The target is a DUF3284 domain-containing protein from Jeotgalibacillus, possibly represented here by just one domain. The site has a helical side, largely hydrophobic with a few arginines, and a neighbouring side formed by strands and loops. The binder is a nanobody, numbered sequentially along its chain rather than by an antibody scheme. Nothing here has been made or tested: all structures and effects on binding are predictions.

Target sequence: MGALNQTMVIERPIETVFNETIQMEKSPEIMDQVISVKKLTEGPIGEGTRYEEVRDLGGRKVQSELVVTEFEENQSYAVTSEQNGVKIKFRYTFREEGQNSTFVTFDGTITTEGFARSLFKGMIVRMISKEELFHLQKLKKYIESRTEDTHDENND

Starting nanobody: QVQLQESGGGSVQPGGSLTLSCAASGYISSFSLVGWFRQAPGKENEGVAAILYGSDITTYADSVKGRFTISRDNAKDTVYLRMNSLKPEDTAIYYCASLPIFSSLEDDDDYWGQGTQVTVSS

Here is the predicted structure of the unmutated complex.
């Protein structure tokens, strides 16, 4: 299973998982290489929301702009960046697995423009995949460590 | 603002080894994909090996895995392709290229070398 096609069960209700997943500004607490994420647009998170992301890759800081390109509450969420002839889309889907469990998929799509990058596309995919290794496992650990399972016990 | 100079090409017998060098004049932008293409007579260009500049992330075409090694000398701004167990099918013109993958505050242009011939024949 490649790093750009991950699945995970997160032991929390779908609303909790979705709402935590879309909080891009918390990414530095989840992924070691992410230094910062700052929301650039006003208003609630939704399609068209933009972020500035800074990553530490090999001791150097890399800046990207991320755009939310899919937003369906409790169903799907996608962010896309496009720079230097490389377009990267990371897409999440969410489905109830039980009352307090959510099945999450994560998939990455990489599109290249121009002759040289297209010839190296497979190599570009492999390099980016190494950066996202264990993404959903880290997300699961983060969500489950920060949230309580408040749905499961109190309604007699 | 960057020029790439390949060296180390030549003729060898099957099973032989060669090391190609790609020396950069000027500063290579952070997080450029620096690597090697090749083109054999009558064939399409193909990517051979690449390294993400500023890191140790490398990748290889399936046809060269286990035989070729790409590496970087940080002090000299030079990328090497060590080619072992060479086969006649490796005969080609080898080109070095620098292709920015991530945005930076620096130069985002593509740069290409002029090519160096590798010939493997018995």
């Amino acid at each position: 299973m490649g790093a750009l096609n991950q699945t995970m069960v997160i032991e929390r209700p779908i609303e909790t998982v979705f709402n935590e997943t879309i909080q891009m500004e918390k990414s530095p607490e989840i992924m070691d290489q992410v230094i910062s994420v700052k929301k650039l647009t006003e208003g609630p998170i939704g399609e068209g929301t933009r972020y500035e992301e800074v990553r530490d890759l090999g001791g150097r800081k890399v800046q990207s702009e991320l755009v939310v390109t899919e937003f369906e509450e409790n169903q799907s969420y996608a962010v896309t960046s496009e720079q230097n002839g490389v377009k990267i889309k990371f897409r999440y889907t969410f489905r109830e697995e039980g009352q307090n469990s959510t099945f999450v998929t994560f998939d990455g799509t990489i599109t290249t423009e121009g002759f040289a990058r297209s010839l190296f596309k497979g190599m570009i995919v492999r390099m980016i995949s190494k950066e996202e290794l264990f993404h959903l496992q880290k997300l699961k650990k983060y969500i489950e460590s920060r949230t309580e399972d408040t749905h499961d016990e109190n309604n007699d | 603002q960057v020029q790439l100079q390949e060296s180390g090409g030549g003729s060898v017998q099957p099973g032989g080894s060669l090391t190609l060098s790609c020396a950069a004049s000027g500063y290579i932008s952070s997080f450029s994909l620096v690597g090697w293409f090749r083109q054999a007579p009558g064939k399409e260009n193909e990517g051979v090996a690449a390294i993400l500049y500023g890191s140790d992330i490398t990748t290889y075409a399936d046809s060269v895995k286990g035989r070729f090694t790409i590496s970087r000398d940080n002090a000299k701004d030079t990328v090497y392709l060590r080619m072992n167990s060479l086969k006649p099918e490796d005969t080609a013109i080898y080109y070095c290229a620098s292709l920015p993958i991530f945005s930076s505050l620096e130069d985002d242009d593509d740069y290409w070398g002029q090519g160096t011939q590798v010939t493997v024949s018995s």

At the outset, CDR2 and several framework residues face the helical side, while CDR1 and CDR3 reach both sides. Each candidate is built on, and compared with, the best design so far, called the template. All mutations are in the nanobody.

## Candidate 1: position 55

The mutation p.Ser55Arg replaces a CDR2 serine that only grazes target Gly58. It is predicted to be neutral, and the template stays. Arg55 forms a salt bridge with target Glu131, and binder Thr59 gains a hydrogen bond to target Arg126. Exposure to water may leave these polar contacts worth little.

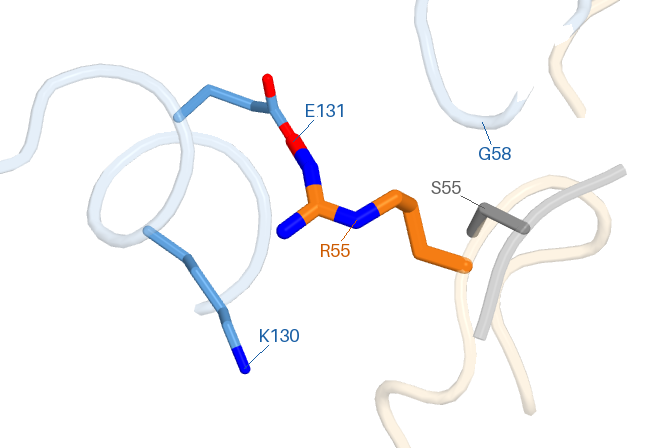
The site of p.Ser55Arg with target Gly58, Lys130 and Glu131; close-ups show the old side chain in gray, the new in orange and target residues in blue. The close-ups each come from a single predicted structure, whose polar contacts are dashed; the description keeps to bonds found in a majority of the models.

## Candidate 2: positions 99 and 102

In CDR3, p.Leu99Phe enlarges a residue resting on target Ala116 and Phe120, while p.Phe102Leu removes a ring lying against target Leu57 and Val62. The candidate ranks lower and is dropped. No reliable binding arrangement emerges, so crowding at 99 and lost packing at 102 both remain possible causes.

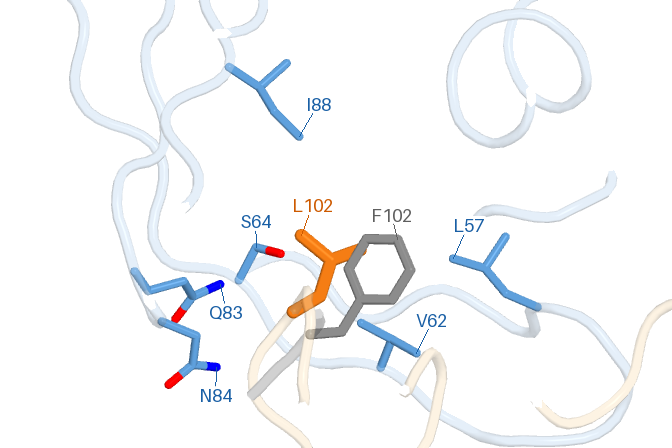
The p.Phe102Leu mutation among target Leu57, Val62, Gln83, Asn84 and Ile88.

## Candidate 3: positions 31, 52 and 110

Here p.Phe31Tyr alters a CDR1 contact with target Leu57, Arg60 and Val62, p.Leu52Arg a CDR2 contact with target Met127, and p.Asp110Tyr a CDR3 salt bridge to target Arg117. The combination is predicted to be deleterious and is discarded. The nanobody's placement becomes uncertain. Putting a charge against methionine or giving up the salt bridge could be costly, but neither is tested alone.

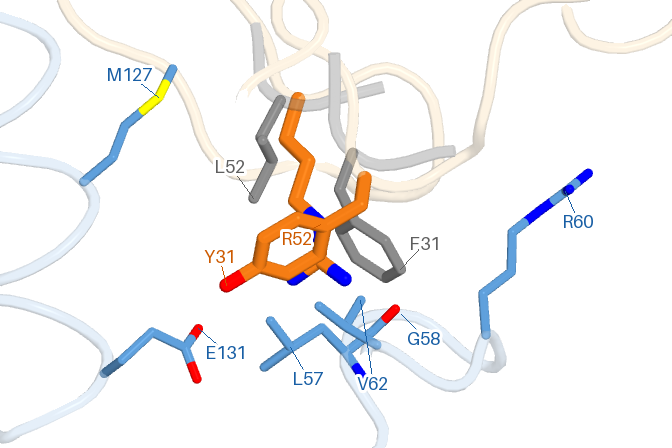
The p.Phe31Tyr and p.Leu52Arg variant laid onto the earlier pose, near target Leu57, Arg60, Val62 and Met127.

## Candidate 4: positions 31 and 100

With p.Phe31Asn, the ring against target Leu57, Arg60 and Val62 becomes a small amide, and p.Pro100Ala changes a CDR3 residue whose backbone hydrogen-bonds to target Arg117. The ranking hardly moves, so neither is kept. Asn31 only brushes those three residues, while Ala100 retains the bond. New packing elsewhere, including binder Phe102 on target Met127, may compensate.

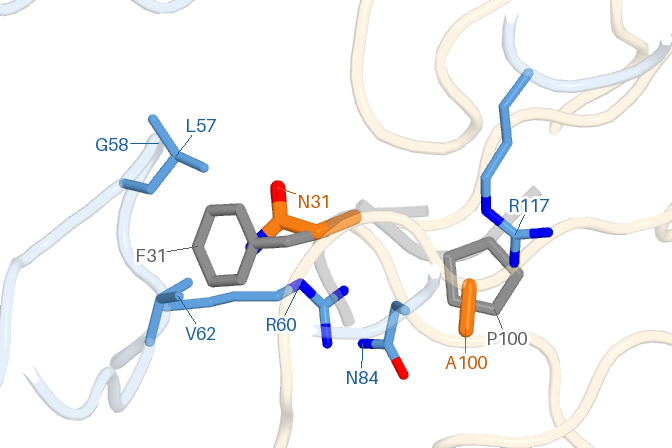
The p.Phe31Asn and p.Pro100Ala pair with target Leu57, Arg60, Val62 and Arg117.

## Candidate 5: position 30

In CDR1, p.Ser30Gly strips the side chain from a residue in marginal contact with target Arg60. The predicted effect is neutral, and serine stays. Gly30 lies at the fringe of target Arg60 and Val62, suggesting that the hydroxyl contributes little.

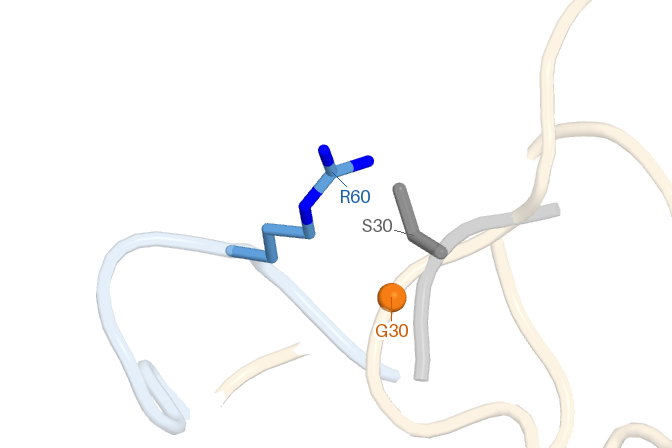
The p.Ser30Gly mutation beside target Arg60.

## Candidate 6: positions 31, 55 and 106

This candidate combines p.Phe31Leu, at the contact with target Leu57, Arg60 and Val62, with p.Ser55Asn, at the edge of target Gly58, and p.Glu106Tyr, at a CDR3 residue with no stable partner. It ranks level with the template and is set aside. Leu31 holds only target Leu57, and neither Asn55 nor Tyr106 engages steadily. The nanobody shifts: its Ser29 gains a hydrogen bond to target Arg60, while its framework Phe37 and Trp112 lose helical contacts, perhaps an even trade.

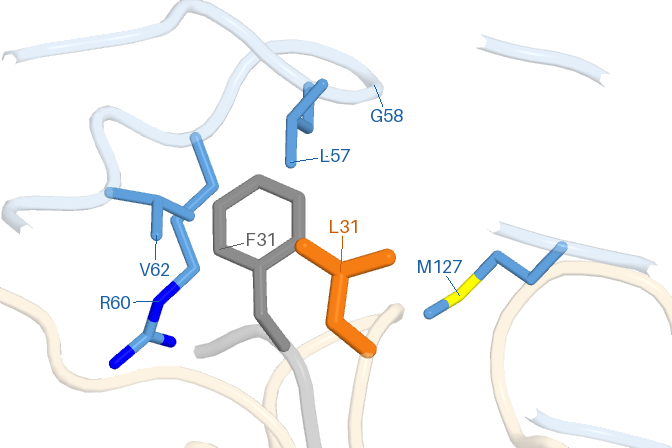
The p.Phe31Leu mutation of this combination, with target Leu57, Arg60, Val62 and Met127.

## Candidate 7: position 31

Now p.Phe31Leu appears alone, again replacing the ring on target Leu57, Arg60 and Val62. It is predicted to be neutral and is not adopted. Leucine keeps the Leu57 contact, and binder Ser29 again bonds to target Arg60. Position 31 apparently does not need an aromatic side chain.

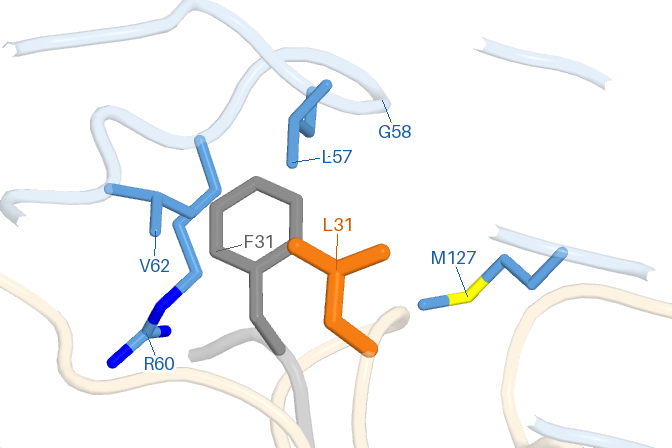
The single mutation p.Phe31Leu, facing target Leu57, Gly58, Arg60 and Val62.

## Candidate 8: position 108

The CDR3 mutation p.Asp108His replaces an aspartate that leans on target Asn84. The candidate ranks neither higher nor lower, leaving the template unchanged. His108 scarcely reaches Asn84, and hydrophobic contacts rearrange elsewhere. The original contact seems dispensable.

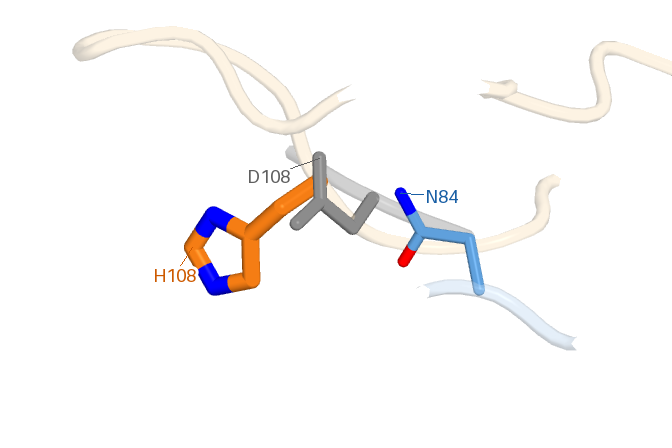
The p.Asp108His mutation next to target Asn84.

## Candidate 9: position 100

On its own, p.Pro100Ala removes the proline ring from the residue that hydrogen-bonds to target Arg117. The prediction is again neutral, and proline remains. Alanine makes the same bond, probably because it comes from the backbone and needs no particular side chain.

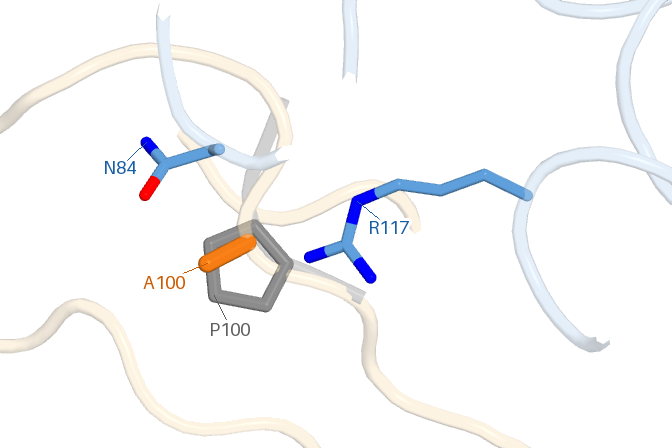
The p.Pro100Ala mutation with target Asn84 and Arg117.

## Candidate 10: position 57

In CDR2, p.Ile57Glu puts an acid in place of an isoleucine resting on target Met127. This candidate ranks higher and becomes the template. Glu57 forms salt bridges with target Arg126 and Lys130, so the gain plausibly comes from matching the basic rim of the hydrophobic patch. Packing adjusts too: binder Phe31 moves from target Val62 to Met127, and binder Leu33 and Thr59 pick up target Met123 and Phe120, respectively.

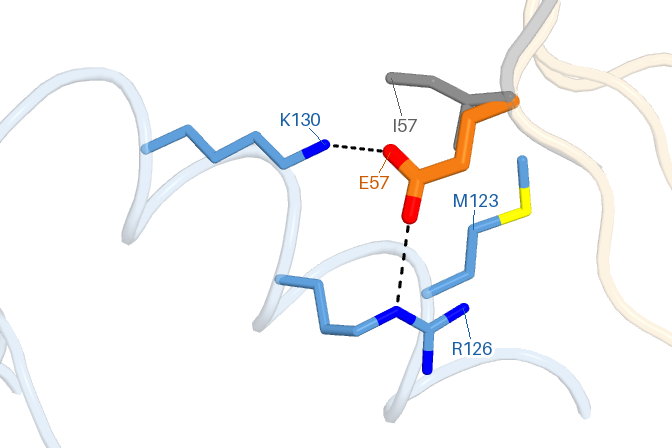
The p.Ile57Glu mutation, with the old binder laid onto the new pose, near target Met123, Arg126 and Lys130.

## Candidate 11: positions 51, 59 and 99

In CDR2, p.Ile51Leu changes a residue skimming target Met123, and p.Thr59Tyr one set against target Phe120 and Met123. They come with p.Leu99Met, where leucine touches target Ala116 and Arg117. Together they are predicted to be neutral, and none is retained. Leu51 stays marginal, Tyr59 adds target Leu119, and Met99 exchanges Arg117 for Phe120. Binder Asn45 loses target Phe115, so packing may be redistributed more than improved.

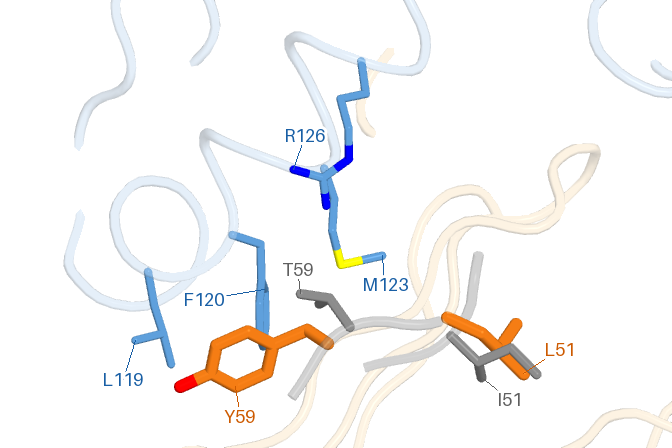
The p.Thr59Tyr and p.Ile51Leu mutations by target Leu119, Phe120, Met123 and Arg126.

## Candidate 12: positions 31 and 102

Two rings gain hydroxyls: p.Phe31Tyr, against target Leu57 and Met127, and p.Phe102Tyr, which contacts target Leu57, Val62 and Met127 and makes a backbone hydrogen bond to target Asn84. The candidate ties with the template, which stands. Both tyrosines keep Leu57 but lose Met127, and Tyr102 holds Val62 while giving up the Asn84 bond. Retaining an aromatic ring at 102 may explain the tolerance.

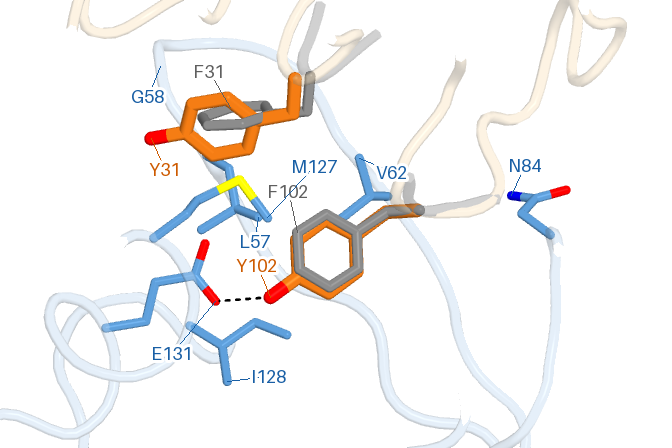
The p.Phe102Tyr and p.Phe31Tyr pair around target Leu57, Val62, Asn84 and Met127.

## Candidate 13: positions 31 and 33

In CDR1, p.Phe31Leu, at the contact with target Leu57 and Met127, is joined by p.Leu33Ile, at a contact with target Met123. The pair is predicted to be beneficial, and both enter the template. Leu31 keeps Leu57, while Ile33 reaches target Phe120 as well as Met123. Binder Ser104 gains a hydrogen bond to target Arg60, though binder Glu57 loses target Lys130. Isoleucine's branching may fit the helical surface better, but it is never tried alone, and Leu31 was neutral only on an earlier template.

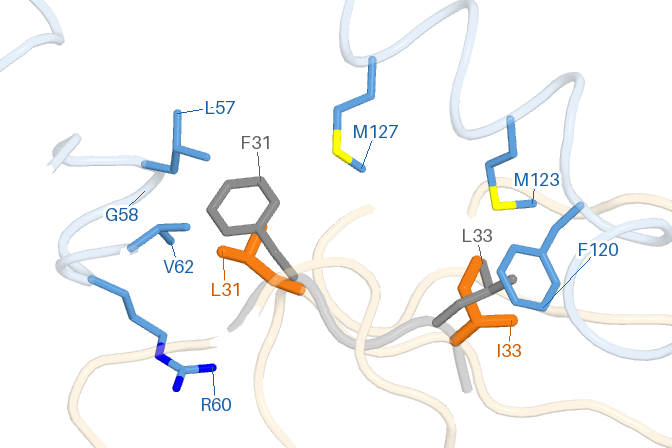
The p.Phe31Leu and p.Leu33Ile mutations with target Leu57, Phe120, Met123 and Met127.

## Candidate 14: position 103

The mutation p.Ser103Asn affects a CDR3 residue that pairs backbone to backbone with target Gln63 and hydrogen-bonds to target Gln83. Its rank is essentially unchanged, so serine is kept. Asn103 preserves those bonds, adds one to target Asn84 and rests against Gln83. The cost of taking an amide out of water may cancel the additions.

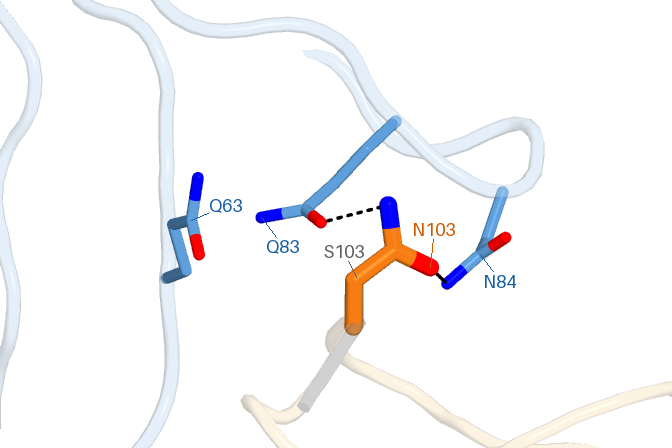
The p.Ser103Asn mutation beside target Gln63, Gln83 and Asn84.

## Candidate 15: position 105

In CDR3, p.Leu105Asp replaces a leucine lying on target Lys61 and Gln63. The result ranks higher and takes over as template. Asp105 makes only a glancing contact with Gln63, so direct contacts do not explain the gain. An acid may simply suit this polar surface, near target Arg60 and Lys61, better than leucine does.

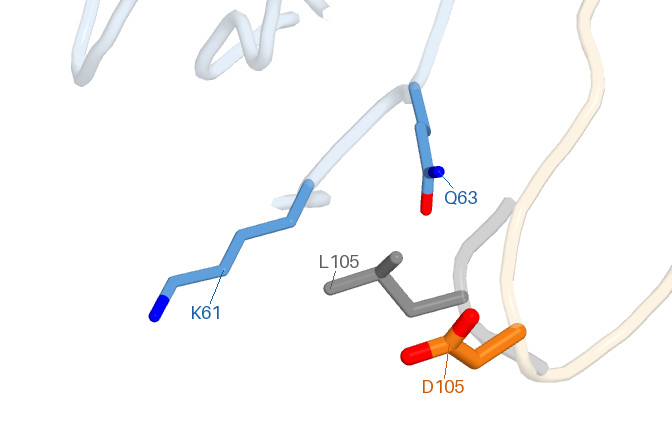
The p.Leu105Asp mutation near target Lys61 and Gln63.

## Candidate 16: positions 53, 103 and 104

Here p.Tyr53Trp changes a CDR2 residue with no lasting target contact, p.Ser103Asn revisits the serine bonded to target Gln63 and Gln83, and p.Ser104Thr alters one that grazes target Arg60 and Lys61. The set is predicted to be beneficial, and all three are carried forward. Trp53 still finds no steady partner, Asn103 bonds to Gln63, Gln83 and Asn84, and Thr104 settles against Lys61. A closer fit of CDR3 along the strands is plausible, but no single mutation can be credited, especially as Asn103 alone was neutral earlier.

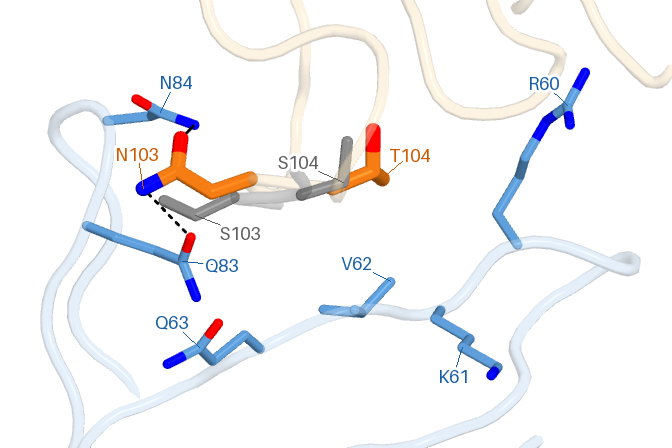
The p.Ser103Asn and p.Ser104Thr mutations along target Lys61, Gln63, Gln83 and Asn84.

## Candidate 17: positions 103 and 107

With p.Asn103Thr, the residue bonded to target Gln63, Gln83 and Asn84 is shortened, and p.Asp107Gly removes a CDR3 side chain that has no regular target contact. The predicted effect is neutral, and the template holds. Thr103 retains only the backbone pairing with Gln63, while Gly107 stays unengaged. That pairing, shared by serine, asparagine and threonine, may matter more than the side chain's bonds.

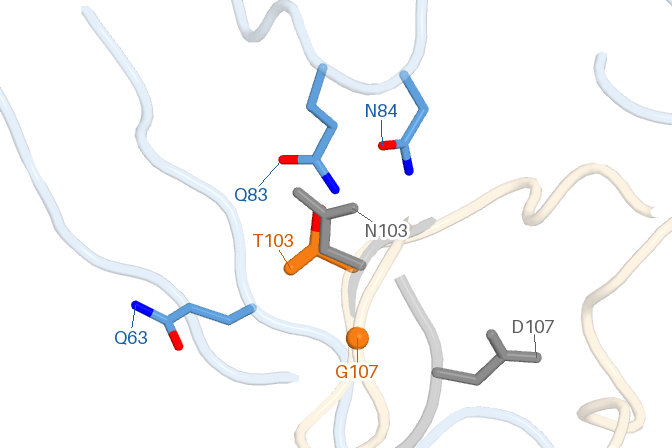
The p.Asn103Thr and p.Asp107Gly pair, with target Gln63, Gln83 and Asn84.

## Candidate 18: position 102

The mutation p.Phe102Ile replaces the ring spanning target Leu57, Val62, Met127 and Ile128. It ranks far lower and is rejected. Ile102 reaches only Val62, binder Asn103 loses its backbone pairing with target Gln63, and binder Leu31 leaves target Arg60. A short, branched side chain probably cannot bridge the two sides of the site and hold the loop in place. This fits the tolerance of tyrosine and the lower rank of the pair containing leucine.

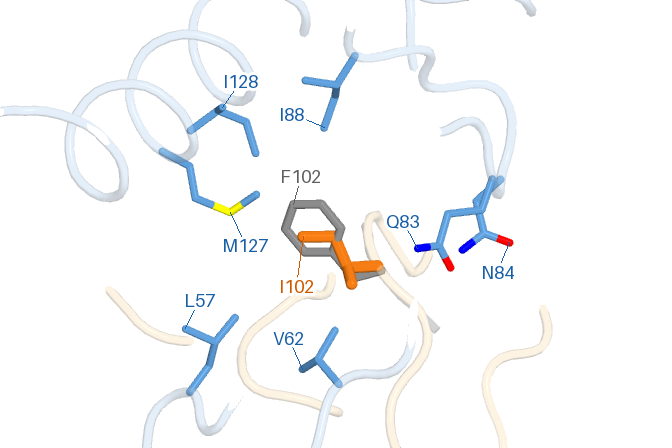
The p.Phe102Ile mutation amid target Leu57, Val62, Met127 and Ile128.

## What the predictions favor

The best design is candidate 16, which ranks far above the start and has a confidently predicted interface. It carries p.Phe31Leu, p.Leu33Ile, p.Tyr53Trp, p.Ile57Glu, p.Ser103Asn, p.Ser104Thr and p.Leu105Asp.

Final nanobody: QVQLQESGGGSVQPGGSLTLSCAASGYISSLSIVGWFRQAPGKENEGVAAILWGSDETTYADSVKGRFTISRDNAKDTVYLRMNSLKPEDTAIYYCASLPIFNTDEDDDDYWGQGTQVTVSS

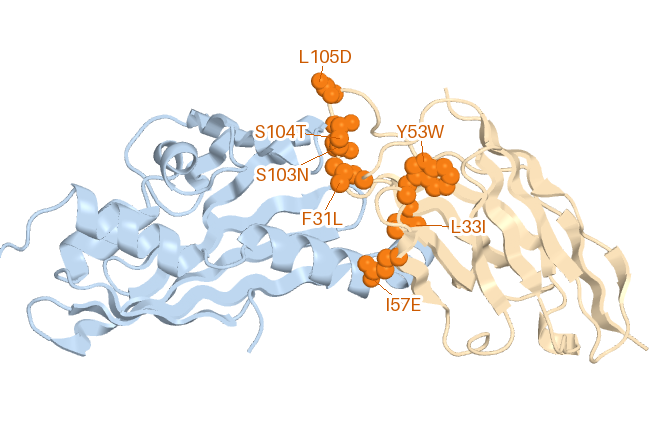
The final complex, with the target in pale blue, the binder in pale orange and side chains that differ from the start as orange spheres.

The predictions favor an aromatic residue at binder position 102, joining target Leu57 and Val62 to Met127 and Ile128. They also favor hydrophobic cover for the helical side: binder Ile33, Leu99 and Ile101 meet target Phe120, binder Leu52 meets Met127, and framework Phe37 and Trp112 meet Phe115 and Ala116.

Around this core, the modelled interface pairs acids with the target's arginines: binder Glu57 with Arg126, Asp110 with Arg117, and Glu106 with Arg60. Only the acid at 57 shows a predicted benefit in isolation among these three. Along the strands, the predictions favor aspartate over leucine at binder position 105, and a small polar residue at 103 whose backbone pairs with target Gln63. Binder positions 30, 31, 55, 100 and 108 tolerate the substitutions tried.

The clearest thing to avoid is an aliphatic replacement for Phe102. Phe99, Arg52 and Tyr110 in the binder also deserve caution, although each appears only within a lower-ranking combination. An extra salt bridge or hydrogen bond does not by itself ensure stronger predicted binding.